Fitting a nanobody to an acidic, partly hydrophobic surface

A surface that mixes carboxylates with hydrophobic side chains poses a double problem. A binder gains by covering the nonpolar groups, but any acid it covers along with them loses water and needs new hydrogen-bonding partners. The site considered here, on a PH domain-containing protein from Sodaliphilus pleomorphus, is of this kind: an acidic C-terminal helix and tail lie beside an N-terminal strand bearing aromatic residues. The binder is a nanobody. All structures and binding effects described here are predicted by computation, and none is measured.

Target sequence: MAYEFTASRVSGDGNAVFPDKLIITDEFVIYRKSRVIGYKETKIRLSSVGSVSVRQHLLFADIIIESKGGNVIVARGFSRGEAREIADLLEE

Starting nanobody sequence: DVQLVESGGGLVQAGGSLRLSCAASGFTFSSSWMYWGRQAPGKGREWVSGILGITDVTAYASSVKGRFTISRDNAKNTLYLQMNNLKPEDTALYYCAKRIGKGRKAIASLDNDYWGQGTQVTVSS

This is the structural model for those sequences.
Amino acid sequence: MAYEFTASRVSGDGNAVFPDKLIITDEFVIYRKSRVIGYKETKIRLSSVGSVSVRQHLLFADIIIESKGGNVIVARGFSRGEAREIADLLEE
Amino acid sequence: DVQLVESGGGLVQAGGSLRLSCAASGFTFSSSWMYWGRQAPGKGREWVSGILGITDVTAYASSVKGRFTISRDNAKNTLYLQMNNLKPEDTALYYCAKRIGKGRKAIASLDNDYWGQGTQVTVSS
């Protein structure tokens, strides 16, 4: 099971062909940030999520996910509806 | 109050297709997290595919990804499962479900959901 949210290509520094992705499974939240070459993944166990914040801008929202161990995901370029649903999924 | 009524099951040969429907009532359908599950004889329930409420983002079990498609029609309060390239191992009672609550616990468990009586799908070899 994996719910996959794809960030907007116009809001970030990502590749237009390979956008950033936030993936929520029954065990993990996975942030895949696209680079010019390849990508970087940050993976946090759901049980290790400490806080989830949403920062809304005019067109887009950012989701900030902090782990209990201090790891941070800053996922940019999502709609308000996507950010709300991501926060709902990660709610304790 | 919550009612979920599945239909569209039947007997089909391997390689065939079926479309399941789930008529829903008693809750706000368009904002609800819903899924299809299945139970084969002598086995536990298996999550098959889910759809989120606000975004309609979908997810699939690895065993059905690429063959099954979940969708819904908010005007008809109906959830669908299009099943293509059916295999004998897809034989099961298929049920639709509405998740209760939100959060990490809700996506991790099948035990606290509303679910229908199911519709039987039998795939012959």

Residues are numbered sequentially along each chain, without an antibody numbering scheme. In the starting model, the nanobody's CDR2 surrounds target E85 and covers target Y3 and F5, CDR1 sets W33 against the helix, and CDR3 follows the target from D88 to E92. Each step makes one substitution in the working design, the best design so far, and is carried forward only if it improves the prediction.

The first step, I107P, alters a CDR3 isoleucine that only grazes the target around M1, D26, L46 and L89. Predicted affinity is lower. Proline makes no steady contact, while binder L52 loses target L89 and binder R104 loses target V49, suggesting that the constrained backbone disturbs other parts of the interface.

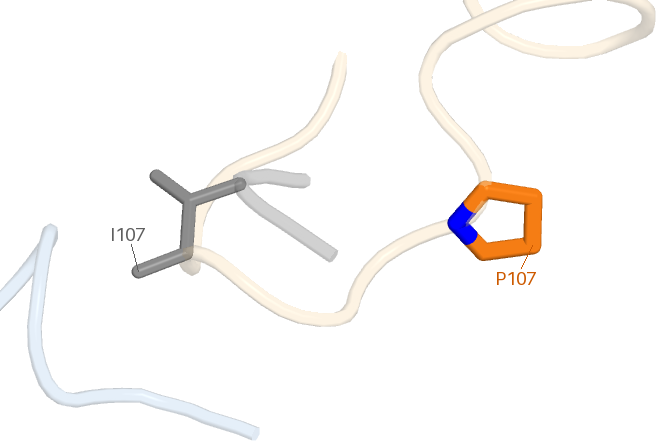
I107P, with the old binder laid onto the new pose, the old side chain gray and the new one orange; target residues, blue in close-ups, are too distant to be drawn here. These views use one predicted model apiece and draw its polar contacts as dashes; the text counts only contacts that most of the models share.

G53Y adds a ring to a CDR2 position whose backbone hydrogen-bonds to target E85. The substitution is expected to enhance affinity and enters the working design. Y53 keeps that bond and adds no steady contact, but binder W33 shifts from target E85 and D88 to Y3, and binder R104 gains packing against target E91. The benefit may be indirect, perhaps because the loop is less flexible without glycine.

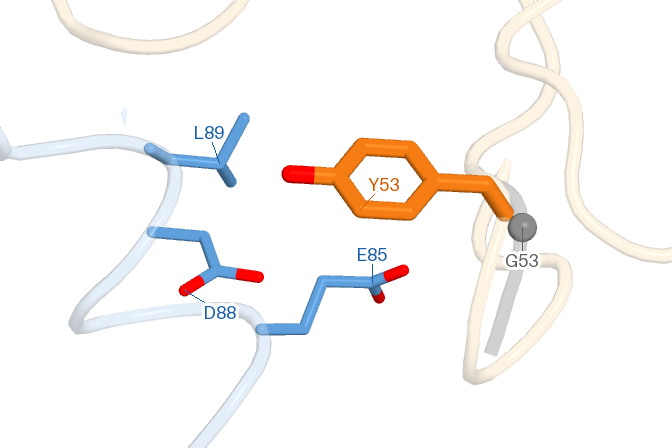
G53Y, shown with target E85, D88 and L89.

I51F changes a CDR2 residue in only marginal contact with target Y3. Predicted affinity falls. Phenylalanine is just as peripheral; elsewhere, binder A59 loses target A2 and binder I107 gains target D26 and L46. These mixed changes do not explain the result.

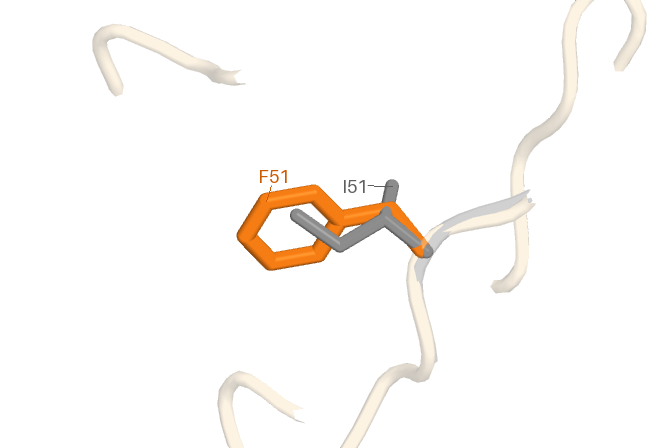
I51F, with no target residue near enough to be drawn.

L52I exchanges isomers at a binder position lying against target Y3, F5, E85 and L89. Predicted affinity is far lower. Isoleucine reaches the same residues, so the likely cause is shape: branching next to the backbone may fit poorly between strand and helix, or may strain CDR2.

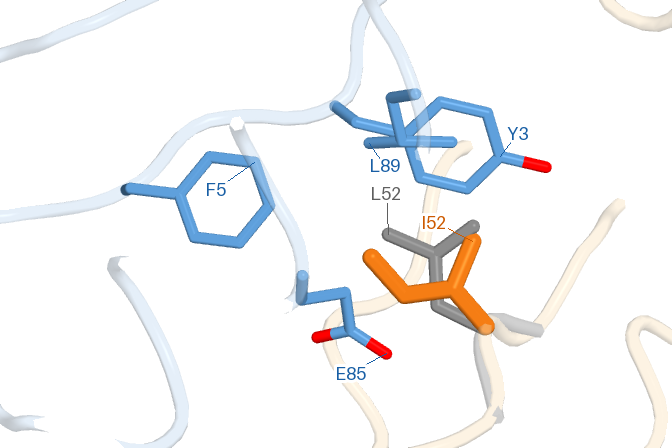
L52I among target Y3, F5, E85 and L89.

W33I removes the CDR1 indole, which at this stage hydrogen-bonds to target Y3 and rests against Y3 and L89. This is expected to reduce affinity. Isoleucine merely brushes those residues, presumably because it lacks the reach of tryptophan, and its side chain cannot form a hydrogen bond.

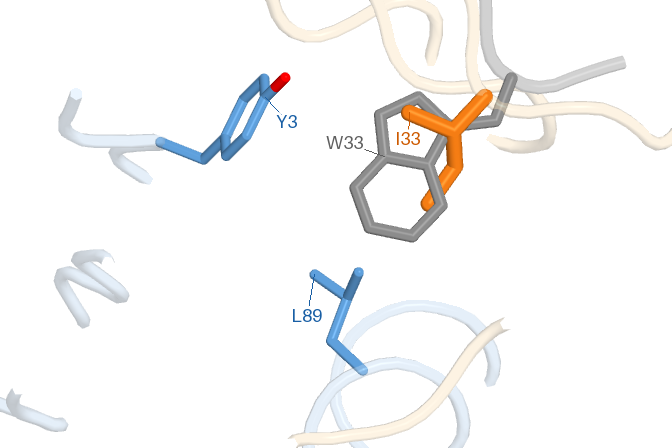
W33I beside target Y3 and L89.

V57K places a charge where the binder's valine covers target Y3 and F5. The variant has lower predicted affinity. Lysine retains F5 but loses Y3, and binder A59 loses target A2. Although the target site is acidic, this aromatic patch seems to prefer a compact nonpolar partner.

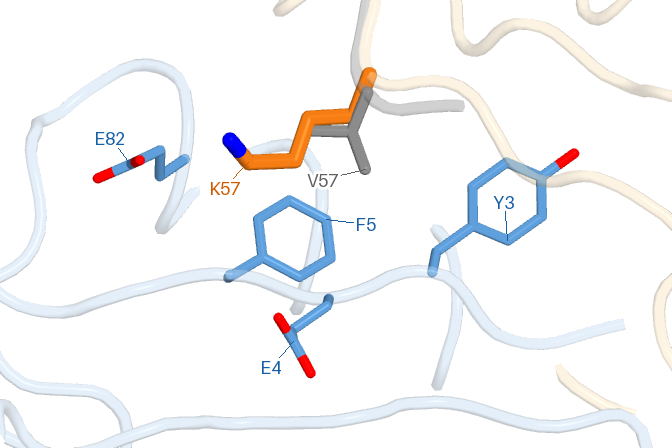
V57K, shown with target Y3, E4, F5 and E82.

R104S shortens a CDR3 arginine that hydrogen-bonds to the backbone of target L46, V49 and L90, packs along these residues and the tail, and forms a salt bridge with E92. Affinity is predicted to drop. Only the main-chain bonds to target L89 and E91 remain, probably because serine is too short to reach the groups that held the guanidinium.

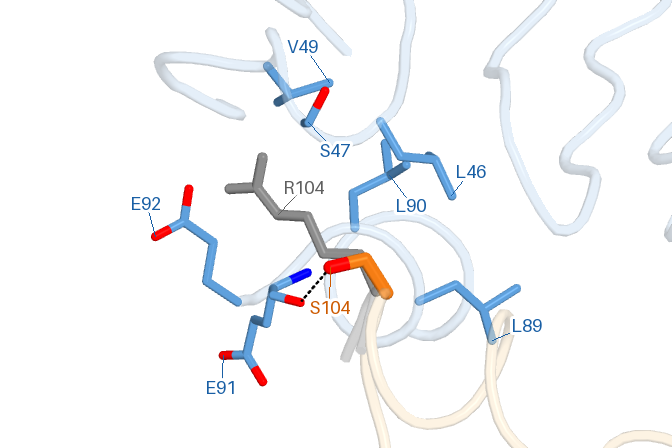
R104S with target L46, S47, V49 and L89 through E92.

A59V enlarges a binder alanine that sits against target A2 and Y3. It is expected to reduce affinity sharply. Valine touches the same residues, but nearby binder V57 loses Y3. There may be so little room here that the added methyl groups push CDR2 out of its fit with the strand.

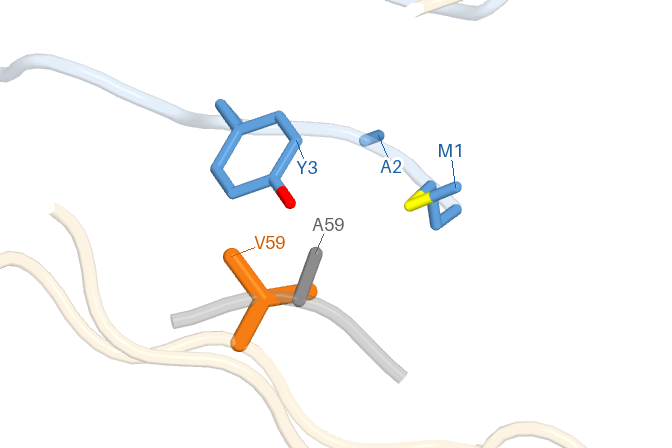
A59V beside target M1, A2 and Y3.

T55R replaces a CDR2 threonine that contacts target E82 and E85 and hydrogen-bonds to E85 through both backbone and hydroxyl. Predicted affinity is essentially unchanged, so threonine stays. Arginine gives up E85 for a salt bridge with E82 and a bond to the backbone of target T6, while binder W33 returns to E85. Gains and losses plausibly cancel.

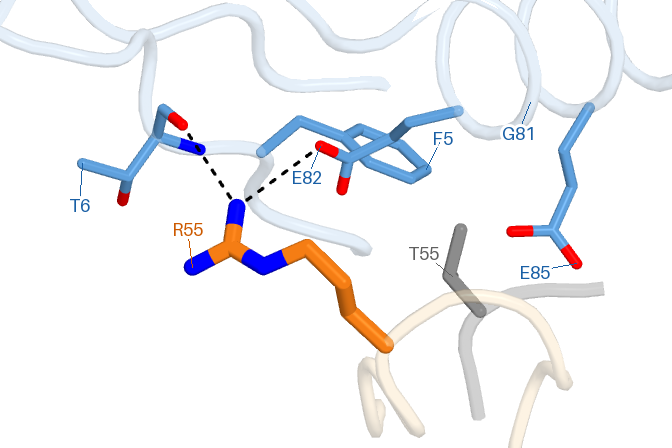
T55R, shown with target F5, T6, G81, E82 and E85.

I54N puts a polar group where the binder's isoleucine lies across target G81, R84 and E85, its backbone bonded to E85. Predicted affinity is lower. Asparagine keeps that bond and adds one to the G81 backbone, but no longer packs against G81 or R84. The new bond apparently does not repay the lost nonpolar cover.

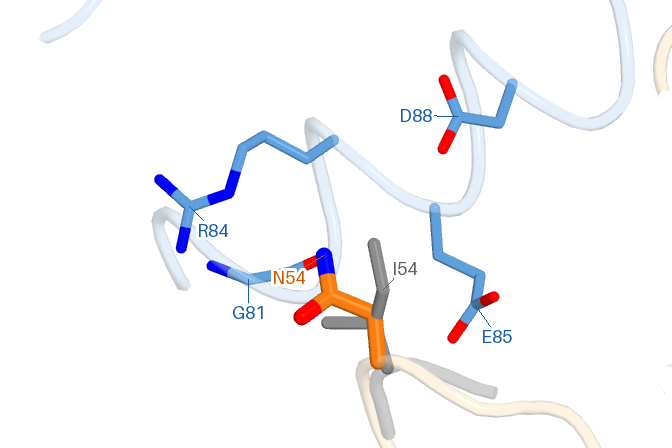
I54N against target G81, R84, E85 and D88.

I51Y returns to the binder isoleucine that skims target Y3. Predicted affinity is higher, and Y51 joins Y53 in the working design. Tyrosine also scarcely meets the target, but binder W33 moves from target Y3 back to E85 and D88, and binder K102 packs against D88. The same shifts accompany I54N, so they are not a sufficient explanation. Comparison with I51F implicates the hydroxyl, possibly acting within the nanobody.

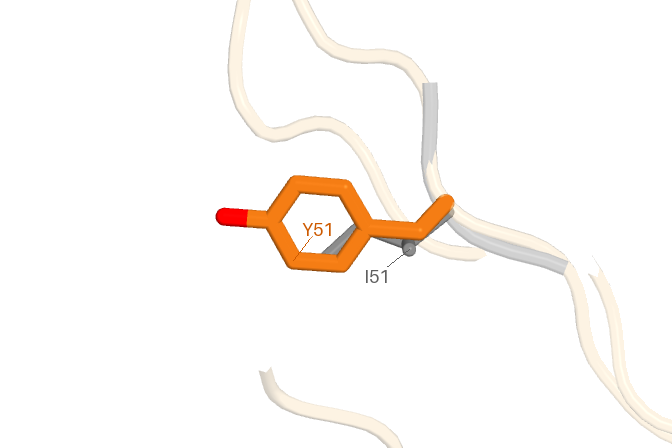
I51Y, with no target residue close enough to appear.

I54F offers an aromatic ring in place of the isoleucine covering target G81, R84 and E85. A large loss of affinity is predicted. Those contacts all persist, and binder Y53 even gains a hydrogen bond to target D88, so the contacts do not account for the loss. Together with I54N, the result suggests a need for aliphatic shape as well as hydrophobicity.

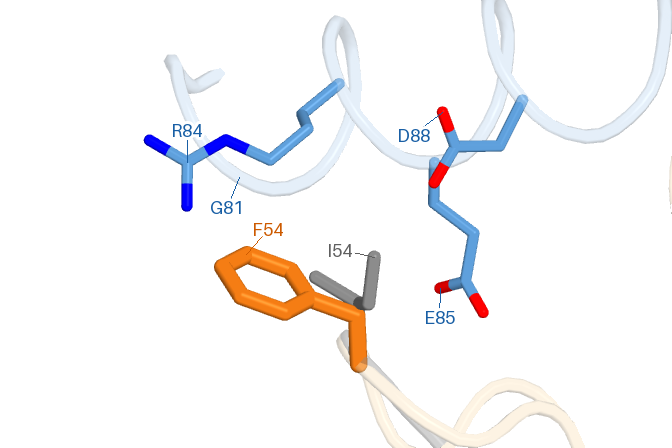
I54F against target G81, R84, E85 and D88.

W33P removes the binder tryptophan, now hydrogen-bonded to target E85 and resting on D88 and L89. Predicted affinity is much lower. Proline has no lasting contact with the target, and beyond forfeiting the indole's interactions it may distort CDR1.

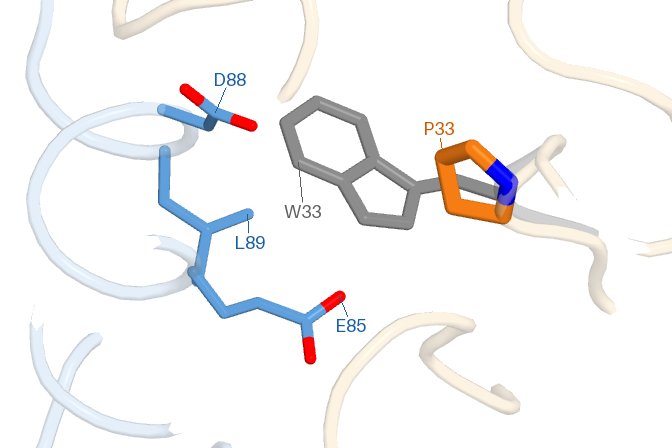
W33P, shown with target E85, D88 and L89.

G103Y adds bulk to a CDR3 glycine whose main chain bonds to that of target D88. The substitution is expected to reduce affinity. Tyrosine reaches target L89, but the D88 bond disappears, as does the main-chain bond from binder R104 to target E91. A side chain here probably displaces the loop from the end of the helix.

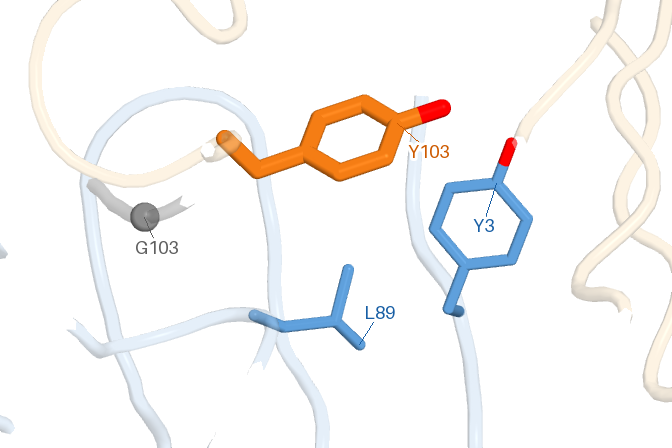
G103Y near target Y3 and L89, with the old binder laid onto the new pose.

R99G deletes a CDR3 side chain that has only a glancing contact with target M1. Predicted affinity declines. Glycine holds no steady contact, binder R104 loses packing against target V49, and binder I107 loses target L46. The arginine may support the loop's conformation or complement the site's negative charge.

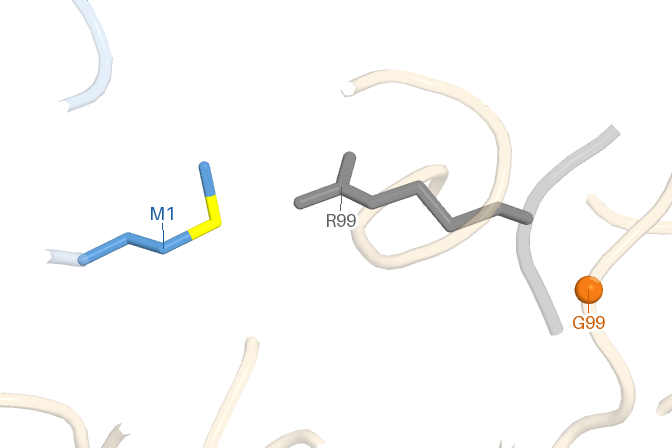
R99G near target M1.

W33F substitutes a smaller aromatic for the indole that bonds to target E85 and covers D88 and L89. This is expected to reduce affinity greatly. Phenylalanine touches E85 and L89 but loses D88 and the hydrogen bond. Isoleucine, proline and phenylalanine all lack tryptophan's combination of a broad face and an NH donor, which appears to be what the position needs.

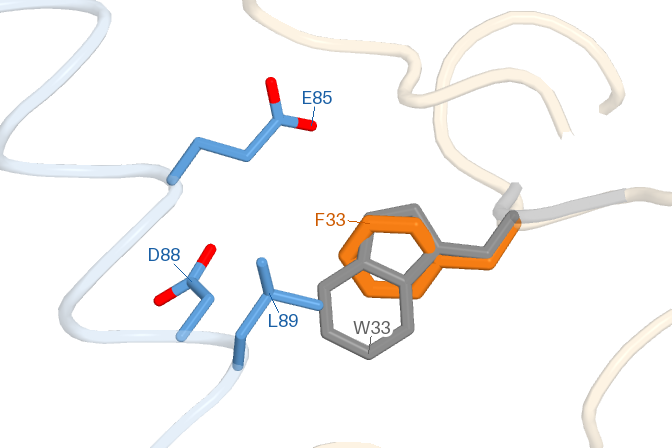
W33F beside target E85, D88 and L89.

T55K again puts a cation in place of the threonine that touches target E82 and bonds to E85. Predicted affinity is far lower. Lysine leaves E85, pairs with E82 and bonds to target S8, while binder L52 also loses E85. Arginine makes a similar exchange without a penalty, so charge alone cannot explain the outcome. Its broader guanidinium may compensate better while leaving L52 undisturbed.

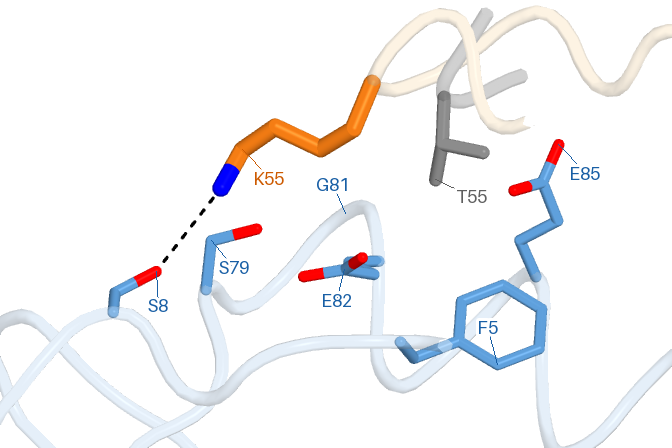
T55K with target F5, S8, S79, G81, E82 and E85.

G103S gives a small side chain to the glycine bonded to the backbone of target D88. Affinity is predicted to be lower. Serine only brushes target L89, E91 and E92; the backbone bond is gone, and binder K102 loses its salt bridge with D88. Since small and large replacements both break the backbone bond, the loop likely relies on a conformation or close approach that favors glycine.

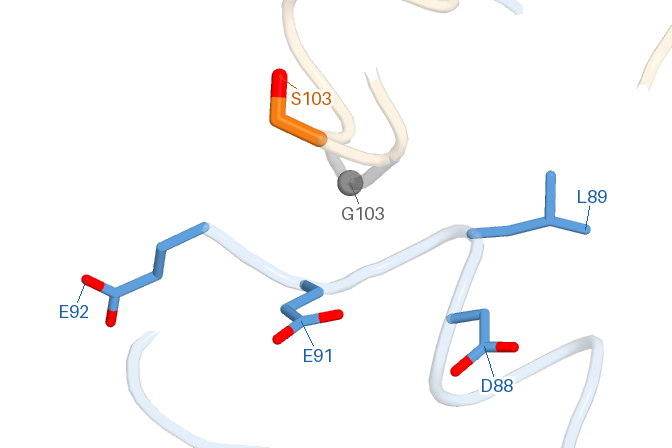
G103S, shown with target D88, L89, E91 and E92.

R104L makes a hydrophobic residue of the arginine that bonds to the backbone of target L46, V49 and L90 and lies along the tail. It is expected to reduce affinity. Leucine settles instead against target Y3, I24 and L89, keeping only the main-chain bond to L89, and binder I107 loses target L46 and L89. As with serine, the probable deficit is a long side chain able to donate hydrogen bonds.

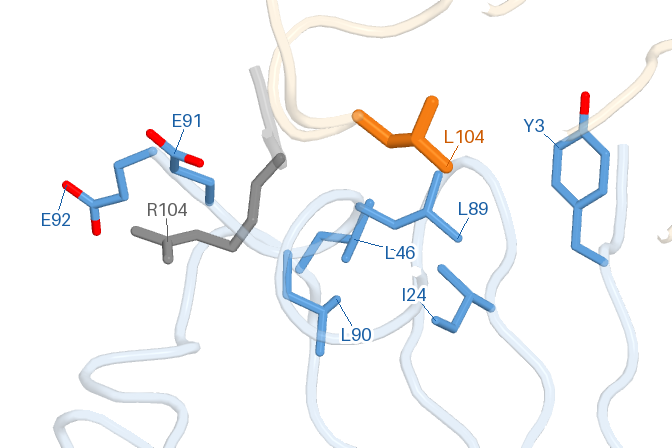
R104L with target Y3, I24, L46 and L89 through E92.

The best design overall is G53Y+I51Y, which has higher predicted affinity than the starting nanobody and a confidently modelled interface.

Final sequence: DVQLVESGGGLVQAGGSLRLSCAASGFTFSSSWMYWGRQAPGKGREWVSGYLYITDVTAYASSVKGRFTISRDNAKNTLYLQMNNLKPEDTALYYCAKRIGKGRKAIASLDNDYWGQGTQVTVSS

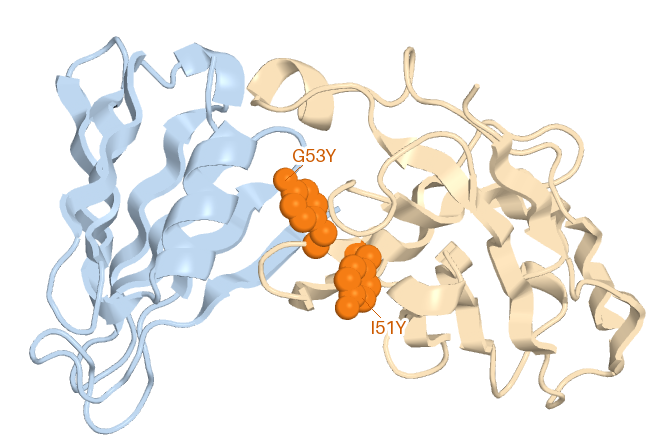
The whole final complex, with the target pale blue, the binder pale orange and the side chains that differ from the start as orange spheres.

The predictions favor a binder that meets this target's acids with well-placed hydrogen bonds and fits its nonpolar patches closely. Target E85 is the polar focus, held by the backbone of binder residues 53 to 55, the T55 hydroxyl and the W33 indole. Around it, the preferred binder side chains are leucine at 52, isoleucine at 54, valine at 57 and a small alanine at 59. In CDR3, K102 pairs with target D88, although it also lies near the like charge of target R84; glycine at 103 preserves the main-chain bond to the helix end, and arginine at 104 engages the target's backbone. Tyrosines at 51 and 53 are favored despite adding no direct contact.

The same predictions argue against extra bulk or altered branching at the packed CDR2 positions, polar replacements at 54 and 57, and smaller residues at 33. They also disfavor glycine at 99 and proline at 107, where the original residues may support CDR3. Acidic as the site is, added positive charge at 55 or 57 brings no predicted gain when it costs an existing hydrogen bond or a close nonpolar fit.